# Shaping a minibinder against a DUF1878 protein

The target is a DUF1878 domain-containing protein from Exiguobacterium.

Target sequence: MREVSLEEKVEHLAYQMKILLEIVDWTDRPFEYEVIRANLTKQEVESFYQLLEEIRAQQNEQLRYGYTSIEPLLVHFAGMLDVRLDVKTILEACVRQGIALDVTEPLYRQVRLLD

The starting design is a 94-residue helical minibinder: SEVLRELRRALRAAREAGDGRAAFDVAFQVGWQVFLQRGLPAAAEAARRYNEIAGIDPRDPEREPGQPASPEALEAAIEYLEEALDELEEEERQ

The two are predicted to dock like this:
Amino acid sequence: MREVSLEEKVEHLAYQMKILLEIVDWTDRPFEYEVIRANLTKQEVESFYQLLEEIRAQQNEQLRYGYTSIEPLLVHFAGMLDVRLDVKTILEACVRQGIALDVTEPLYRQVRLLD
Amino acid sequence: SEVLRELRRALRAAREAGDGRAAFDVAFQVGWQVFLQRGLPAAAEAARRYNEIAGIDPRDPEREPGQPASPEALEAAIEYLEEALDELEEEERQ
Repeated sequence: MREVSLEEKVEHLAYQMKILLEIVDWTDRPFEYEVIRANLTKQEVESFYQLLEEIRAQQNEQLRYGYTSIEPLLVHFAGMLDVRLDVKTILEACVRQGIALDVTEPLYRQVRLLD
Repeated sequence: SEVLRELRRALRAAREAGDGRAAFDVAFQVGWQVFLQRGLPAAAEAARRYNEIAGIDPRDPEREPGQPASPEALEAAIEYLEEALDELEEEERQ
């Protein structure tokens, strides 16, 4: 009798997760879909929320310095974003779920204009 | 050119003060200038490169905004921005 290794158990669970990603209806949960699809840890999700807070703070500072454009904030967001995530896709997911709309909605509108 | 000269002055001031937040703010503006010349993918890459050099880990939820890992990392990040400004100025002349 061969015992299943920890690595084999992890591979088994990963396979089951891929199946769930394909059969679950994620229409109302596109952000959670992206977290799972990209294999983000809880800490990496927390880092994403912190990035949104940093953008919010910079919005407030830009208003004080007379900036007229959202594009530098989009550049900052894109440069800090986990490379496993697509800028347009994650912003759309946030907007659809109402995550930090004061930040994500302006960024999403801007990235759509660039395409 | 007036913008690039202003950014170079701001970067010099940040170096003299050892001010990581000021250097980080200049990095945003440099990224915007890269965007104007080469588009969003190039600007995002420039911003990621600054973070790598400065030791800013975007995957760390407890990071201090704009704070480099050390004074040596700050100096290296400032040198990177000076090189980026040199390239931007060269491209304006082309």

The target's site is mostly helical. One stretch, from Q43 to Q58, is polar and includes the acidic E44, E46 and E54. Another, from E71 to M80, offers largely nonpolar surface, as do V111 and L114. A loop adds D82, V83 and R84. The binder meets this site with helix 2, helix 3 and the loop that follows them.

All structures and outcomes here are model predictions, and none comes from an experiment. Each variant is built on, and compared with, the template, meaning the best design so far.

## The loop arginine and the helical face

Does R21->H + Q29->W + R59->Y leave the binder's affinity intact?

Prediction: No, affinity drops sharply. In the template, binder R21 and Q29 make no lasting target contact, while R59 forms a salt bridge with target E44. Losing that arginine is a plausible cause, but the variant cannot be placed reliably, and the three effects cannot be separated.

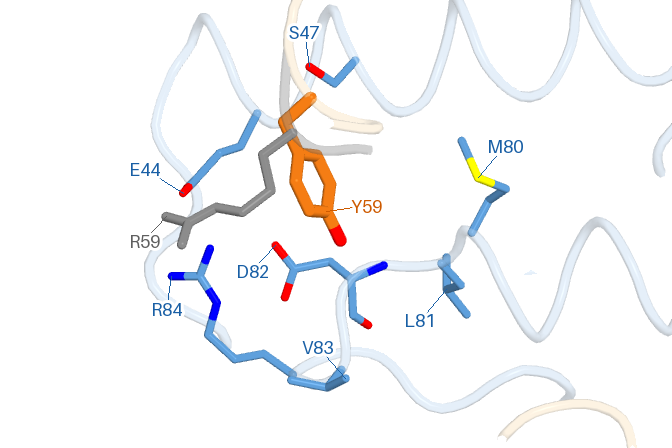
R59->Y laid onto the template's pose, with the old side chain gray, the new one orange, and target residues including E44, S47, D82 and R84 blue. Dashes in these pictures mark polar contacts in a single prediction; only those that persist from model to model count as bonds in the text.

What is the expected affinity change for the A43->Q variant?

Prediction: A large decrease. Binder A43, on helix 3, rests against target V75, and with glutamine no convincing complex emerges. A longer, polar side chain probably cannot fit where a methyl group meets nonpolar surface.

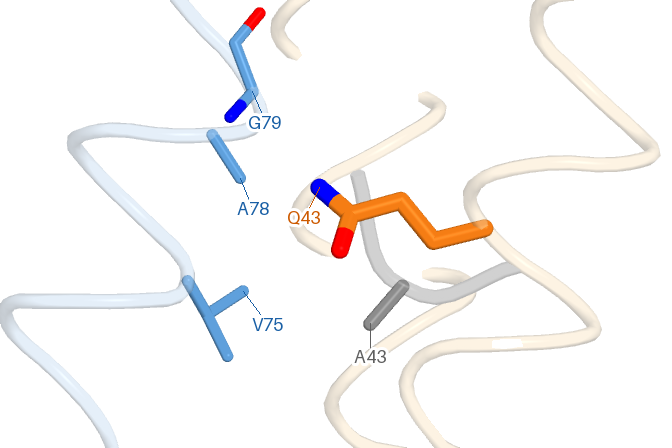
A43->Q beside target V75, A78 and G79.

Should F28->M be avoided?

Prediction: No, it boosts binding. On helix 2, methionine touches target Q58 and H76 just as phenylalanine does. Binder I56 gains contact with target M80, while binder F35 and L40 lose some packing. The flexible chain may fit more easily than a rigid ring, though the contacts do not settle this. The variant becomes the template.

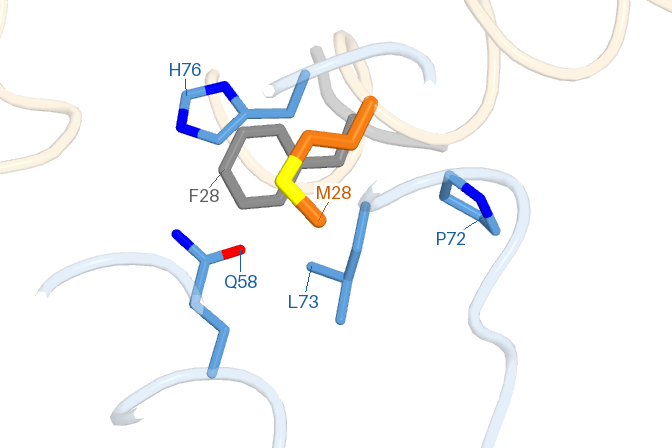
F28->M among target Q58, P72, L73 and H76.

If the binder carried L40->I + A47->G + R48->Q, would its binding get stronger?

Prediction: No, it would weaken greatly. On the template's helix 3, L40 and A47 only graze the target, while R48 lies against target G79 and V83. The variant has no dependable binding pose. Glycine may destabilize the helix, but any of the three substitutions could contribute.

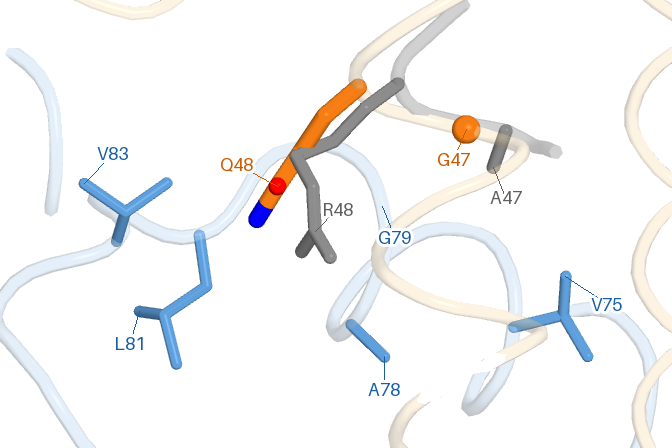
R48->Q and A47->G near target V75, A78, G79 and V83.

Does R59->I leave affinity intact?

Prediction: No, affinity falls steeply. The template's R59 pairs with target E44 and D82, despite the nearby positive charge of target R84, and its backbone hydrogen-bonds to target Q43 and S47. With isoleucine, the binder's placement becomes uncertain. This acidic patch appears to suit a long, positive side chain much better than a short, branched, nonpolar one.

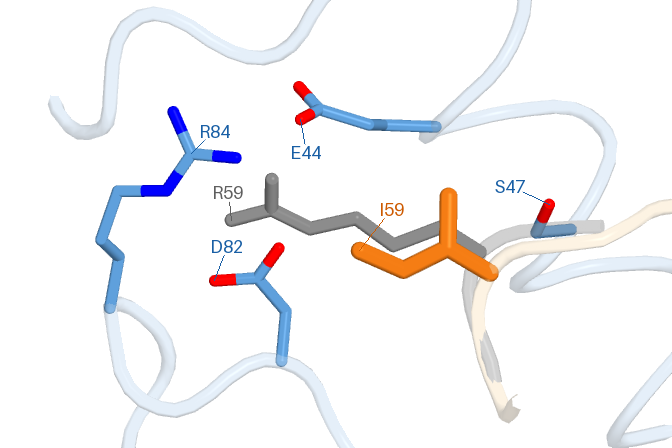
R59->I with target E44, S47, D82 and R84.

## The aromatics of helix 2 and their neighbors

What is the expected affinity change for W32->H?

Prediction: A large increase. Both rings sit against target E71 and P72, but histidine adds a hydrogen bond to E71. Binder F35 also gains contact with target E71 and V75, and binder L40 with target L74. The smaller, polar ring probably satisfies the glutamate while letting its neighbors settle closer. H32 joins the template.

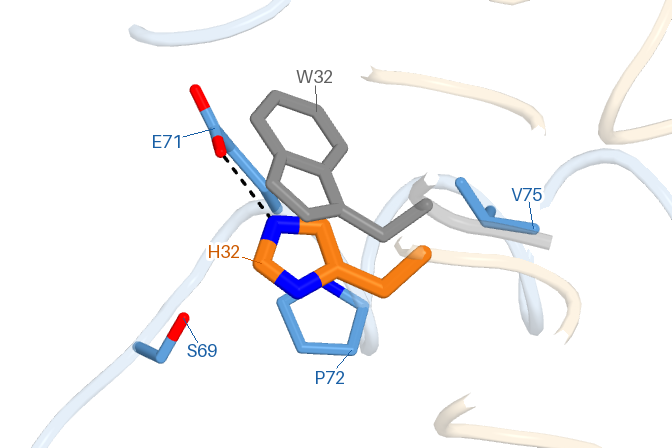
W32->H beside target S69, E71, P72 and V75.

Should F24->D be avoided?

Prediction: Not necessarily; it's neutral. Binder F24 leans on target H76, whereas aspartate finds no stable partner, and two polar contacts in the binder's loop also disappear. The ring's contact seems dispensable here. The template keeps F24.

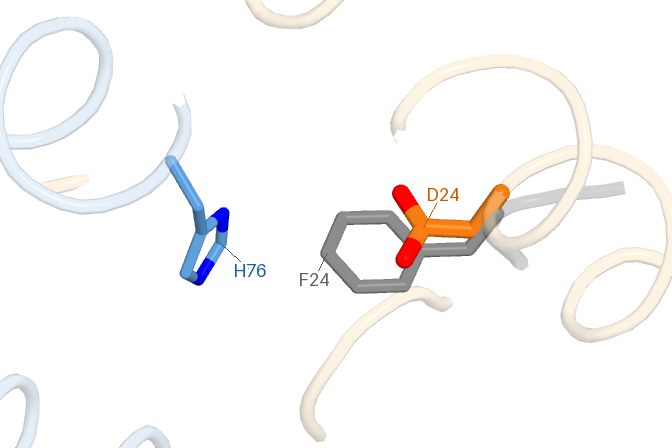
F24->D with target H76.

If the binder carried F24->L, would it bind more strongly?

Prediction: No, binding would stay about the same. Leucine preserves nonpolar character but only brushes target H76, again suggesting that this contact contributes little.

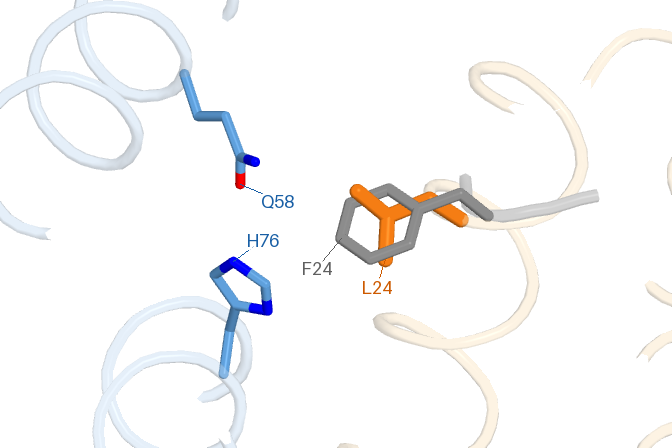
F24->L near target Q58 and H76.

Does A44->V leave affinity intact?

Prediction: No, affinity drops. Either residue at this helix 3 position touches target A78, so the contacts do not explain the loss. Valine's branching may be awkward in this particular template.

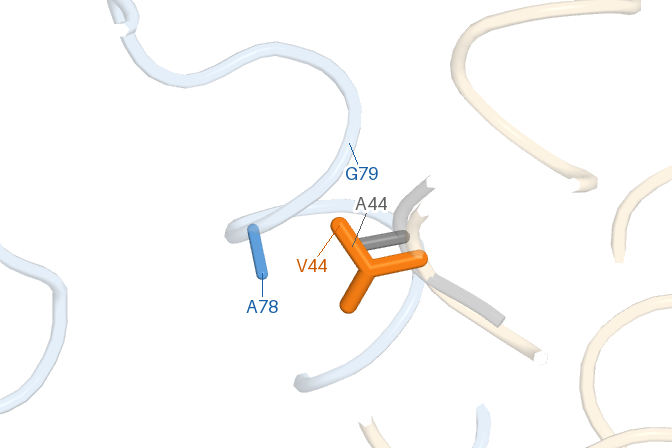
A44->V beside target A78 and G79.

What affinity change is expected for F35->Y + A44->V + Q67->E?

Prediction: A large decrease. On helix 2, tyrosine keeps phenylalanine's contacts with target E71, V75 and L114 and adds a hydrogen bond to target Q110. Binder V44 still meets target A78, and loop position 67 stays unengaged. Valine is already unfavorable alone, so tyrosine cannot be singled out. An extra hydrogen bond does not guarantee a better design.

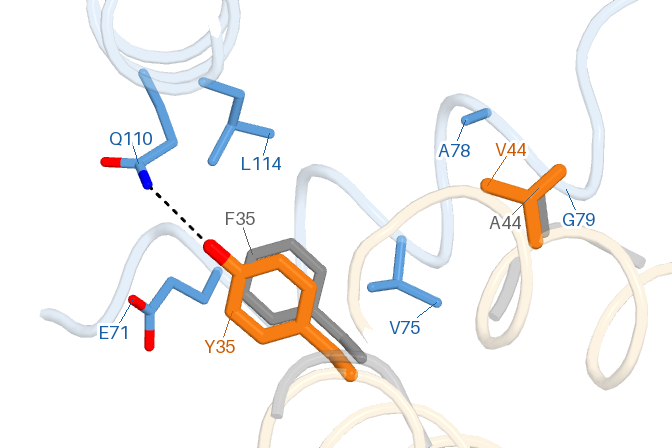
F35->Y and A44->V with target E71, V75, A78, Q110 and L114.

## Helix 3, the loop and the interface rim

Should A47->V + N51->L + R63->N be avoided?

Prediction: No, it improves binding. On helix 3, the glancing contacts of A47 and N51 give way to V47 packing against target G79 and L51 against target M80. In the loop, N63 gives up arginine's contacts with target S47, E54 and M80. However, binder R21 now pairs with target E54, and binder F24 reaches target M80. Better nonpolar coverage plausibly outweighs the losses, although no substitution is isolated. All three enter the template.

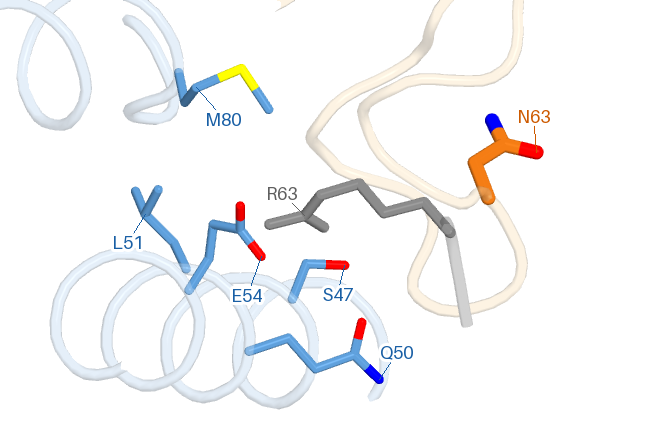
R63->N near target S47, Q50, E54 and M80.

If this new template carried A44->V, would binding get stronger?

Prediction: No, it would stay about the same. Valine now reaches target G79 as well as A78, while binder L40 loses its contact with target A78, perhaps an even trade. The cost of a substitution evidently depends on its surroundings. The template keeps A44.

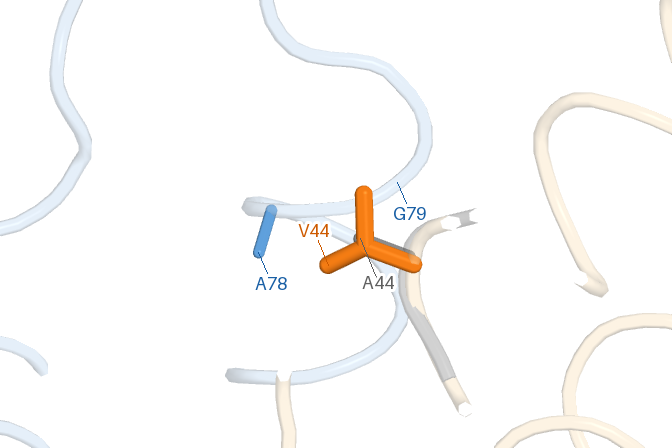
A44->V with target A78 and G79.

Does R21->E + F24->D + P61->R leave affinity intact?

Prediction: No, affinity drops. Binder position 21 loses its salt bridge to target E54, and position 24 its packing against target H76 and M80. In the loop, R61 touches target S47 and pairs with target E54, replacing proline's contacts with target Q43, E46 and Q50. The new salt bridge apparently cannot offset the losses, which may include proline's stiffening of the loop.

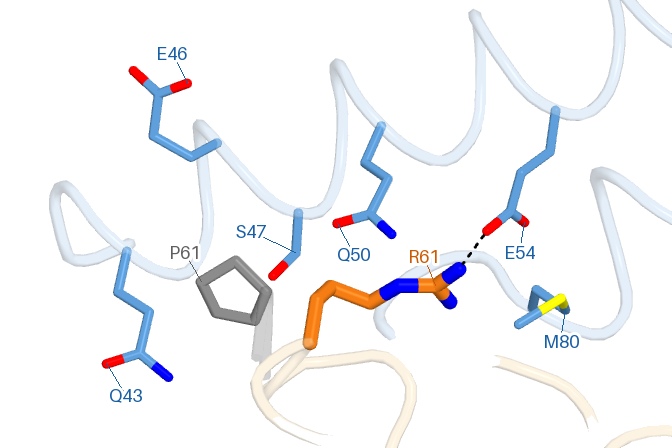
P61->R among target Q43, E46, S47, Q50 and E54.

What is the expected affinity change for R49->E?

Prediction: None to speak of. Neither side chain at this helix 3 position engages the target, which probably explains why reversing the charge is tolerated.

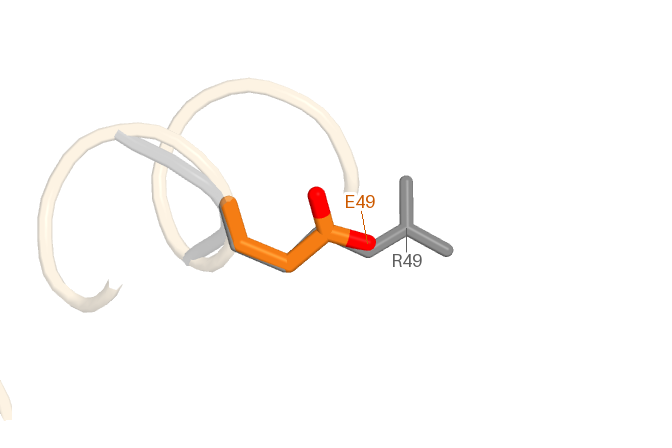
R49->E, with no target residue near enough to draw.

Should H32->Y + A44->V + R49->E be avoided?

Prediction: Not necessarily; the combination is neutral. Like histidine, tyrosine hydrogen-bonds to target E71 and lies against E71 and P72. Binder V44 and E49 behave as they do separately on this template. Position 32 therefore seems to accept either ring. The template is unchanged.

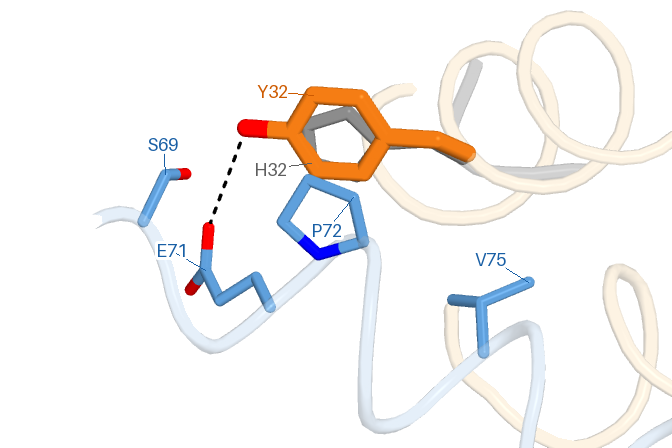
H32->Y beside target S69, E71, P72 and V75.

If the binder carried F24->A + H32->Y + P58->W, would binding get stronger?

Prediction: No, it would weaken greatly. Binder A24 loses the ring's contacts with target H76 and M80, while Y32 keeps the hydrogen bond to target E71. In the loop, W58 touches target M80 as proline does. Since Y32 is tolerated in the previous variant, suspicion falls on lost packing at 24, a bulky replacement for the loop proline, or both.

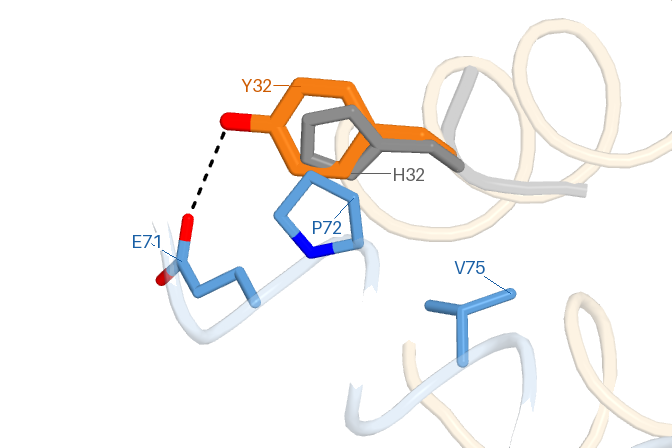
H32->Y with target E71, P72 and V75.

Does R48->P leave affinity intact?

Prediction: No, affinity drops sharply. Binder R48 rests against target V83, whereas proline touches target G79 instead. Proline lacks the backbone hydrogen that helical bonding needs, so it probably distorts helix 3 as well as removing arginine's reach.

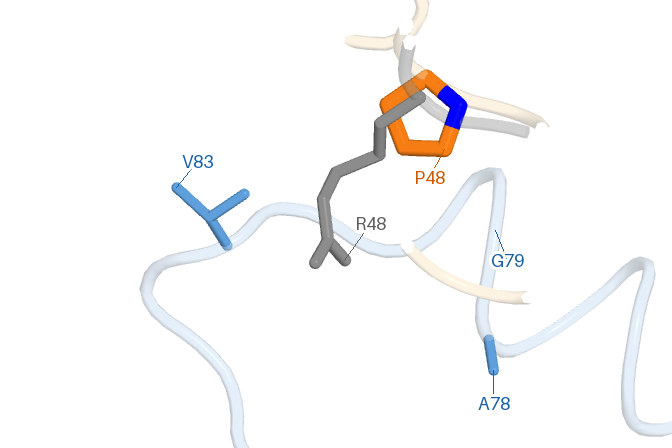
R48->P near target A78, G79 and V83.

What affinity change is expected for R21->A + G31->A + R93->D?

Prediction: Essentially none. On helix 2, A21 gives up the salt bridge to target E54, and position 31 skims target V75 either way. Binder position 93, on helix 4, has no regular target partner. The salt bridge seems expendable, though a new contact between binder P65 and target M80 may compensate.

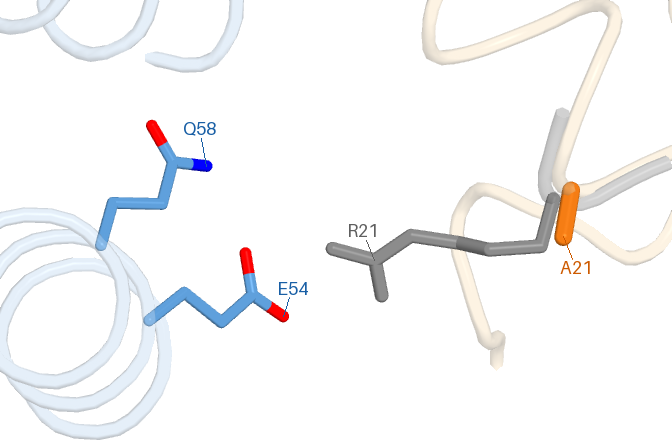
R21->A with target E54 and Q58.

Should A44->V + R59->L + L74->R be avoided?

Prediction: Yes, binding drops. Binder L59 keeps the backbone hydrogen bond to target S47 and the contact with target D82, but no longer reaches target E44. Binder V44, touching target A78 and G79, is neutral alone on this template, and binder position 74, on helix 4, makes no lasting target contact. Removing arginine from the acidic patch is thus the likeliest cause.

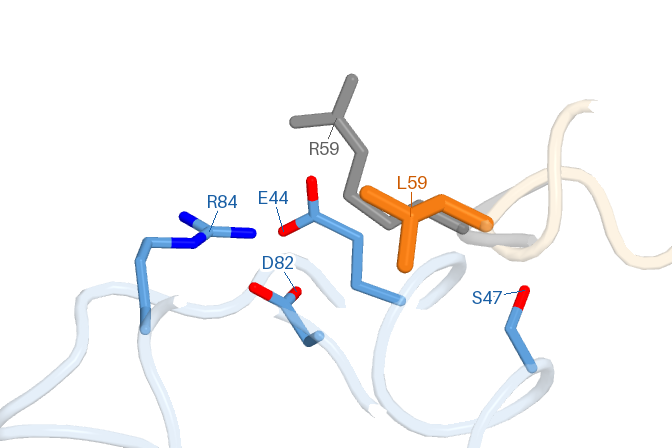
R59->L with target E44, S47, D82 and R84.

## The whole interface

The best design carries F28->M + W32->H + A47->V + N51->L + R63->N. Its interface is modelled with confidence, and it is predicted to bind far better than the start.

Final sequence: SEVLRELRRALRAAREAGDGRAAFDVAMQVGHQVFLQRGLPAAAEAVRRYLEIAGIDPRDPENEPGQPASPEALEAAIEYLEEALDELEEEERQ

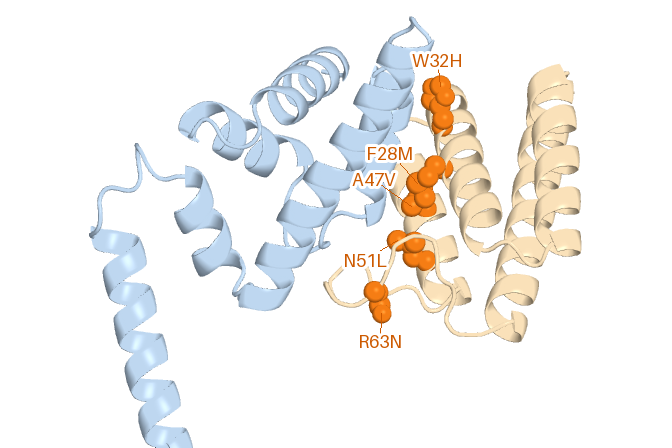
The final complex, with the target pale blue, the binder pale orange, and side chains that differ from the start as orange spheres.

On binder helix 2, the predictions favor methionine over phenylalanine at 28, facing target H76. At 32 they favor a ring that hydrogen-bonds to target E71: histidine does far better than tryptophan, and tyrosine appears comparable to histidine. The best design keeps nonpolar F35 and L40 over target V75 and L114, though neither is tested alone.

On helix 3, they favor a small residue at 43 and alanine at 44, where valine is at best neutral. Nonpolar V47 and L51, over target G79 and M80, are favored as a set with loop residue N63. Arginine is preferred at 48, against target V83, and at loop position 59, beside target E44 and D82. Keeping binder P58 and P61 is prudent, although that evidence comes only from combined substitutions.

Binder positions 21, 24 and 49 look more forgiving, but 24 is tested alone only before it gains contact with target M80. The predictions argue most clearly against glutamine at 43, proline at 48 and replacing the arginine at 59 with a nonpolar side chain.